Substitutions at the interface between a nanobody and a restriction enzyme subunit

The starting design is a 121-residue nanobody modelled against the R subunit of a type I restriction enzyme from Fibrobacteraceae, or possibly one domain of it.

Target: MTKLDEILTANNFSNHDLVEMLPVNLNHKMVQKARLGKKPVPKHTQDLILQALNKLLLQNAAEVEGKVAKQYKRVEVFGNDEVASA

Starting design: EVQLVESGGGLVQPGGSLTLSCAASGSSVSSLVMAWYRQAPGKKRELVAGIFTNGGIFYMDSVKGRFTISRDNAKNSVYLQMNSLRAEDTAVYYCTAVDNDPEPGEPRQYWGQGTLVTVSS

A model of the two together, with the target as the first chain:
């Protein structure tokens, strides 16, 4: 499972919730493909999904008292920047 | 430590205009995700508009076409130009700043004190 899928699941965000943040630029098919991770996500699509995710997190933080909007970097969602030990 | 101070709120008639300002200190506004939220009496706080660190701007549908957000790095400030105001825009408006990569124990999000906008016929 992709990191994107983990983030959306942990926050109880649906594909629809994400699409609604950029409905002109994103659709359900793009989001579903990115969550499944069977093919590389084009950089342009990564940028759109990242923008939508961070916007959705800001909206969610407004709606839930005490919730703080984490804002992700591209590498945290679509790349591996973690330094592995061993 | 980031500090945010809003100003520019007031009483305005429907169809009127106001400009809100958010002056930041302690960090550059270009290094933070800057956003405006609002909270009407008895309602939950809602997102209005924002600017990502890369300069990308967004608006929520309820204000798109009426409000314009901008950033002035020289003054380390963010502005919200509000046009065609409606009664439903009545709220306390809060400026917020979000650190994209906060460390544990550090604030991820900073808030101003709020500025009241009242749209009354």

Numbering is sequential along each chain, without an antibody scheme. On the helical part of the site, binder F52 lies against target Q51 and N54, and binder F58 against target K55 and L58. The nanobody's framework residues Y37, L47 and M60 extend this surface. Along the adjoining target loop, binder V33, V98 and N100 gather around target Q71, while binder D101 forms a salt bridge with target K73.

All structures and changes in binding are computational predictions, unconfirmed by measurement. Each step modifies the best design so far, called the parent, and is compared with it.

1. Given Q109M, the model expects improved binding. Binder Q109 hydrogen bonds to the backbone of target A69, whereas methionine rests against target A61. A flexible, nonpolar side chain may gain more beside this alanine than glutamine gains from a bond that competes with water. M109 is carried forward.

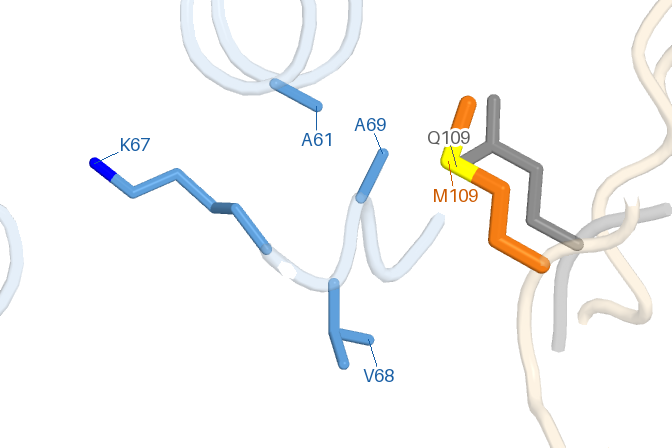
Q109M is shown with target A61, K67, V68 and A69, with the old side chain gray, the new one orange and target residues blue. Dashes in these pictures mark polar contacts in a single prediction; a bond that most other predictions lack is treated as absent in the text.

2. Under F52W and M109Q, predicted binding is worse. Binder W52 keeps the contacts with target Q51 and N54, reaches K55 and hydrogen bonds to Q71. The restored glutamine gives up target A61 and only grazes K67 to A69. Losing methionine plausibly outweighs anything tryptophan adds, and the parent stays.

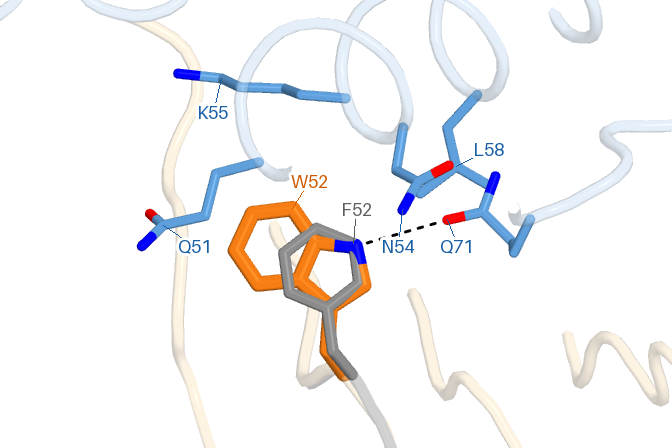
F52W is shown with target Q51, N54, K55 and Q71.

3. V33F with F52L is likely to be strongly detrimental relative to the parent. Binder V33 originally touches target Q71, and binder F52 touches target Q51 and N54, but the variant cannot be placed reliably. Crowding at 33 and loss of the ring at 52 are both possible causes.

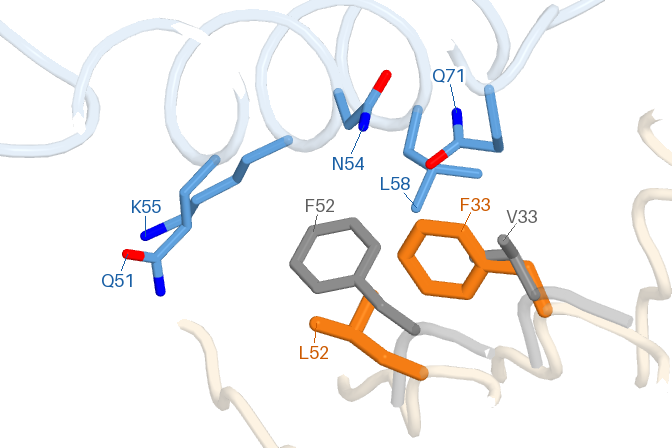
F52L and V33F are shown with target Q51, N54 and Q71.

4. F58E with Y59G makes for a much worse predicted binder. Glutamate forms a salt bridge with target K55 and a hydrogen bond with Q51, but abandons L58. Binder G59 bonds to target K55 through its backbone, where tyrosine only brushed it, and packing shifts elsewhere. The new polar bonds may be poor compensation for lost nonpolar contact, although glycine could also loosen CDR2.

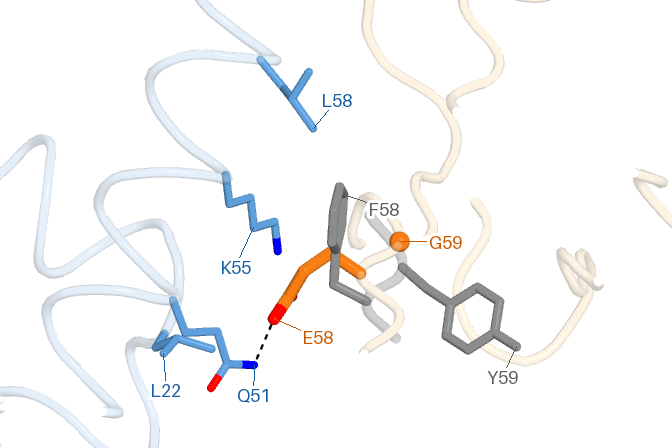
F58E and Y59G are shown with target Q51, K55 and L58.

5. Given F52Y and V98I, binding is expected to be greatly diminished. In the parent, binder F52 meets target Q51 and N54, and binder V98 meets target A69 and Q71. The additions are small, a hydroxyl and one carbon, yet no dependable complex emerges. One of these sites may have little spare room.

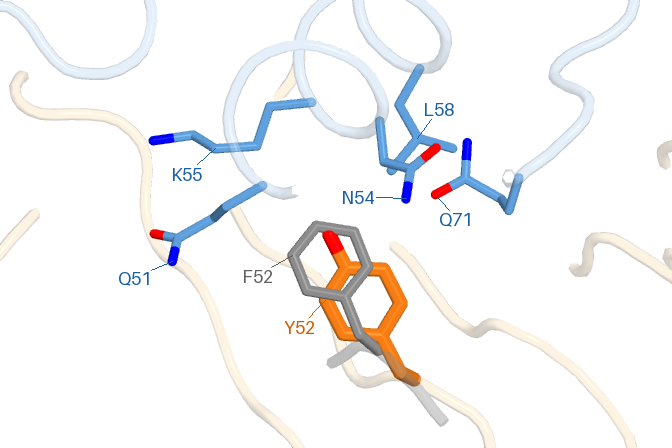
F52Y is shown with target Q51, N54 and K55.

6. Under F58W and N100Y, modelled binding is far worse. The substitutions enlarge both the ring against target K55 and L58 and the residue that hydrogen bonds to the backbone of target Q71. The variant's position is uncertain, so its contacts cannot show which is responsible.

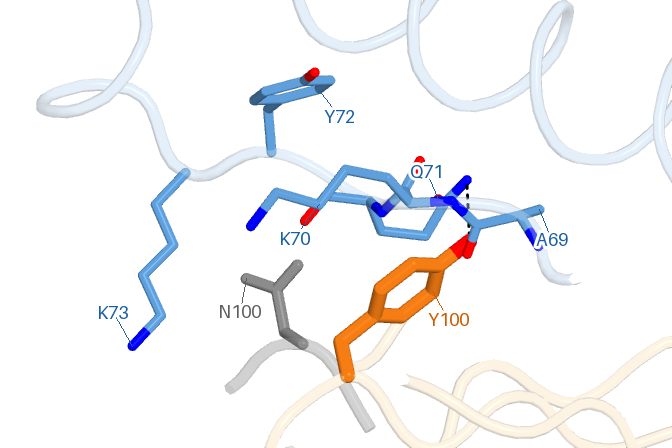
N100Y is shown with target K70, Q71, Y72 and K73.

7. R108T with M109V is predicted to be detrimental. Threonine removes a positive charge near target K70, but also loses arginine's packing against V68 and K70. Valine contacts target V68 and A69 instead of A61, and binder P107 picks up target V68. The shorter side chains may sacrifice more than the relief of repulsion returns.

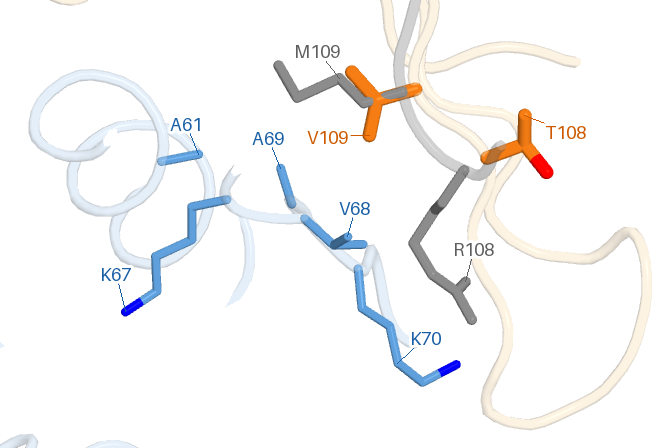
M109V and R108T are shown with target A61, V68, A69 and K70.

8. F52L with N100F yields a far poorer binder in the model. Leucine removes the flat ring beside target Q51 and N54, and phenylalanine lacks asparagine's polar group for bonding near target Q71. Either loss could matter, but no trustworthy arrangement is obtained to distinguish them.

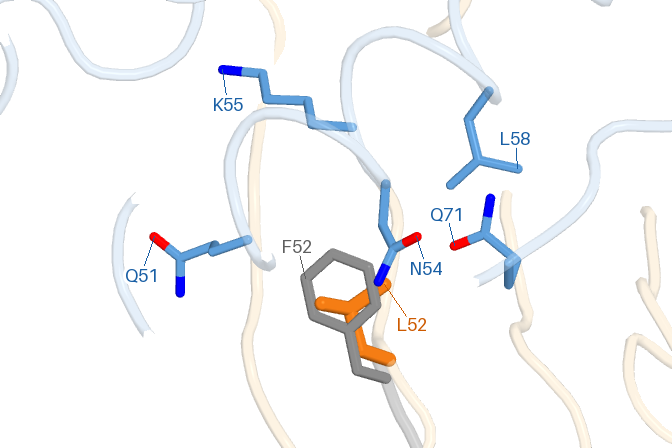
F52L is shown with target Q51, N54 and K55.

9. Given F52W alone, the model expects essentially unaltered binding. Tryptophan leaves target Q51, keeps N54 and adds K55, L58 and Q71. Nearby, binder T53 gains a hydrogen bond to target Q71 while binder V98 loses touch with it, and binder M60 trades target K55 for M21. The exchanges appear to cancel, which points to M109Q as the liability in step 2. The parent retains F52.

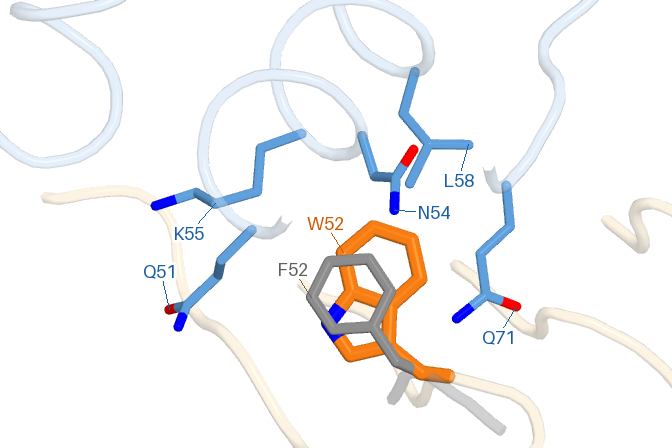
F52W is shown with target N54, K55, L58 and Q71.

10. Under I57T and M109Q, computed binding is worse. Binder position 57 loses a marginal contact with target Q51, and binder M60 separates from target K55. Glutamine recovers its bond to the backbone of target A69 at the expense of A61. This again suggests a preference for methionine, though I57T may contribute.

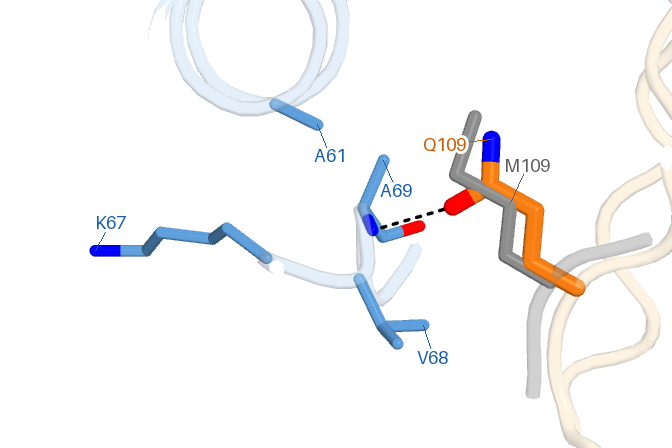
M109Q is shown with target A61, V68 and A69.

11. Y59T with R108A is predicted to be beneficial. Binder position 59 only skims target K55 before and after. Alanine keeps a faint contact with target V68 and removes the like charge beside K70, while binder F52 loses target Q51. Reduced repulsion is a possible explanation, but removing arginine did not suffice in step 7, and neither substitution is isolated. Both join M109 in the parent.

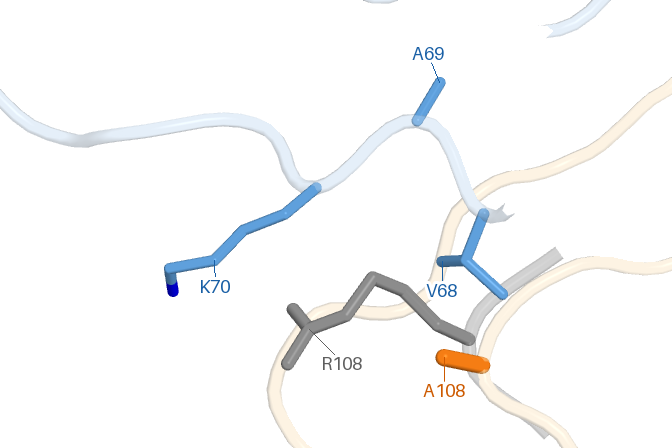
R108A is shown with target V68, A69 and K70.

12. F58Y makes for a much weaker predicted binder. Phenylalanine sits against target K55 and L58, and with just one added hydroxyl the nanobody has no convincing placement. The site may be unable to accommodate a longer, polar ring tip.

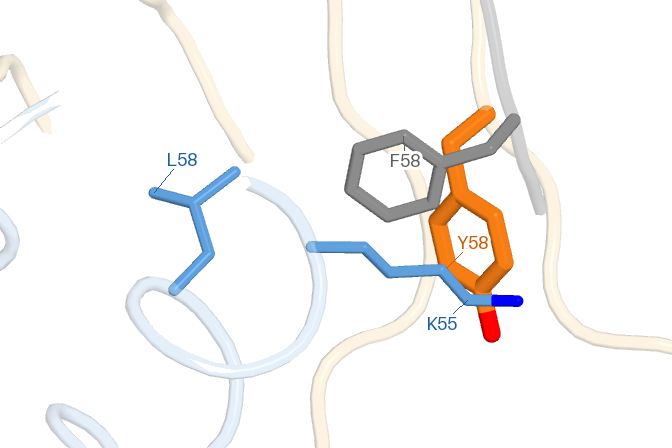
F58Y is shown with target K55 and L58.

13. Given F58W, expected binding falls sharply. Tryptophan still lies against target K55 and L58, and binder F52 regains target Q51, so the contacts do not explain the loss. The larger ring may simply fit less well. This substitution could also account for step 6 without help from N100Y.

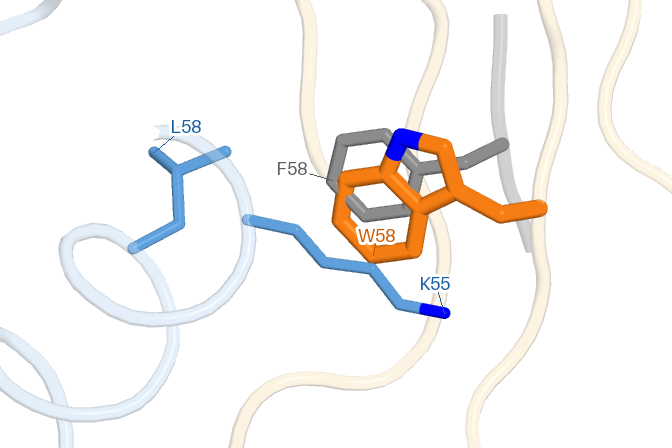
F58W is shown with target K55 and L58.

14. Under V33T and P104G, predicted binding is better. Threonine keeps valine's contact with target Q71 and adds L58, offering a hydroxyl at nearly the same size. Binder position 104 has no lasting target contact in either form, but binder P107 now reaches target K70, perhaps because glycine lets CDR3 settle differently. The credit cannot be divided, and both substitutions are carried forward.

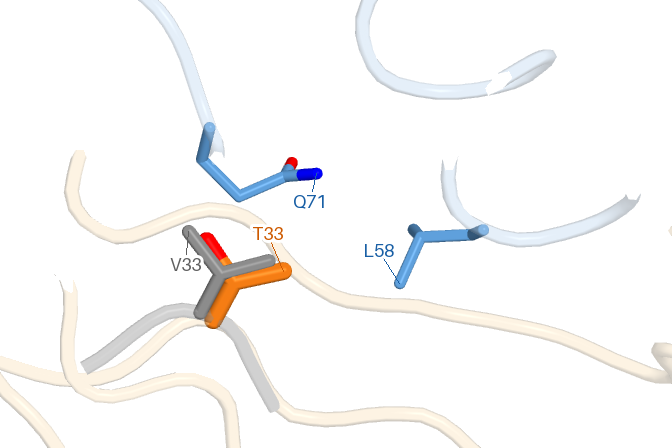
V33T is shown with target L58 and Q71.

15. T33V with A108R is expected to be roughly neutral. Valine keeps target Q71 but loses L58, and arginine, like alanine, only brushes target V68, without its earlier approach to K70. Unless the two reversions offset each other, neither T33 nor A108 is essential here, and Y59T and P104G may matter more than their sparse contacts suggest. The parent is unchanged.

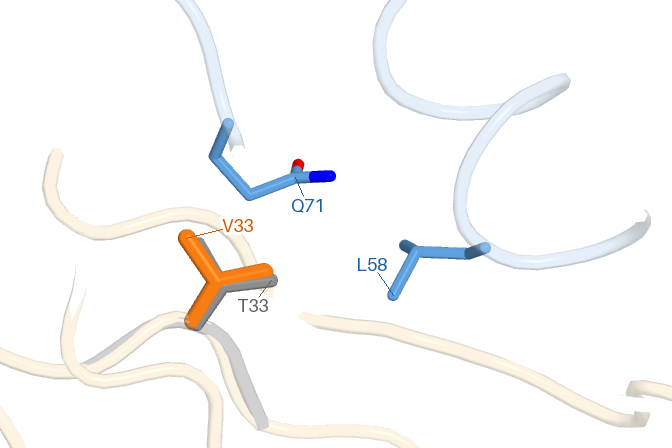
T33V is shown with target L58 and Q71.

16. F58I produces a far worse binder in the model. Isoleucine maintains the contact with target K55 but loses L58. Hydrophobicity alone appears insufficient, probably because a short, branched side chain cannot span both residues as the phenyl ring does.

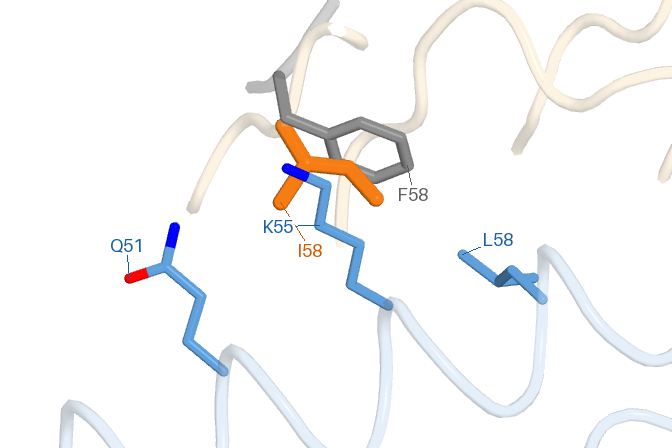
F58I is shown with target Q51, K55 and L58.

17. Given F58D and N100W, the model expects severely diminished binding. Aspartate puts a short, charged group where phenylalanine covered target K55 and L58, and tryptophan replaces the asparagine bonded to target Q71. No reliable complex results. The other variants at 58 suggest that F58D could be enough, leaving the effect of N100W unresolved.

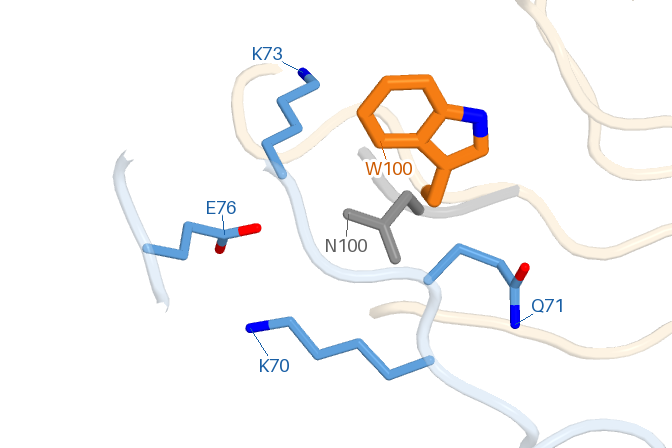
N100W, laid onto the earlier design's pose, is shown with target K70, Q71, K73 and E76.

The best design overall is that of step 14, which carries V33T, Y59T, P104G, R108A and Q109M. It is predicted to bind far better than the starting design, and its interface is modelled with confidence.

Final design: EVQLVESGGGLVQPGGSLTLSCAASGSSVSSLTMAWYRQAPGKKRELVAGIFTNGGIFTMDSVKGRFTISRDNAKNSVYLQMNSLRAEDTAVYYCTAVDNDPEGGEPAMYWGQGTLVTVSS

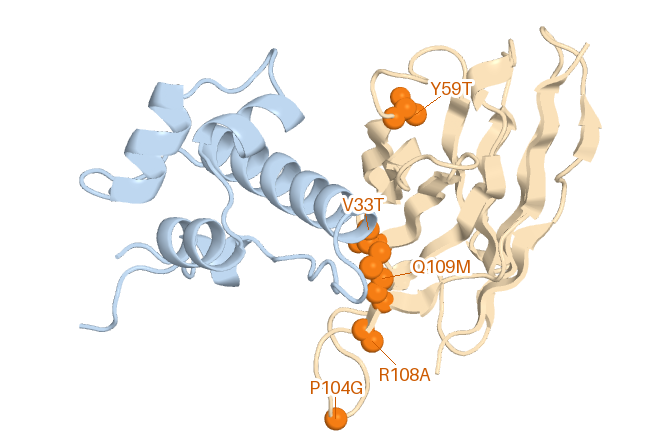
The final complex is shown with the target pale blue, the binder pale orange and the side chains that differ from the start as orange spheres.

The predictions most clearly favor phenylalanine at binder position 58, lying across target K55 and L58. Tyrosine, tryptophan and isoleucine each carry a large predicted cost, as do both pairs that place an acid there. Binder position 52 accepts phenylalanine or tryptophan beside target N54, while leucine and tyrosine appear only in unfavorable pairs. Binder Y37, L47 and M60 complete the contact with the helix, although they are never varied.

Toward the loop, the predictions favor methionine over glutamine at binder position 109, where it finally rests against target A61, V68 and A69. They also favor keeping compact binder residues around target Q71: threonine or valine at 33, valine at 98 and a hydrogen-bonding asparagine at 100, with the salt bridge from binder D101 to target K73 alongside. Binder T59, G104 and A108 accompany predicted gains, but their separate contributions are unknown. The changes to avoid are replacement of binder F58 and, on the weaker evidence of paired substitutions, added bulk around target Q71.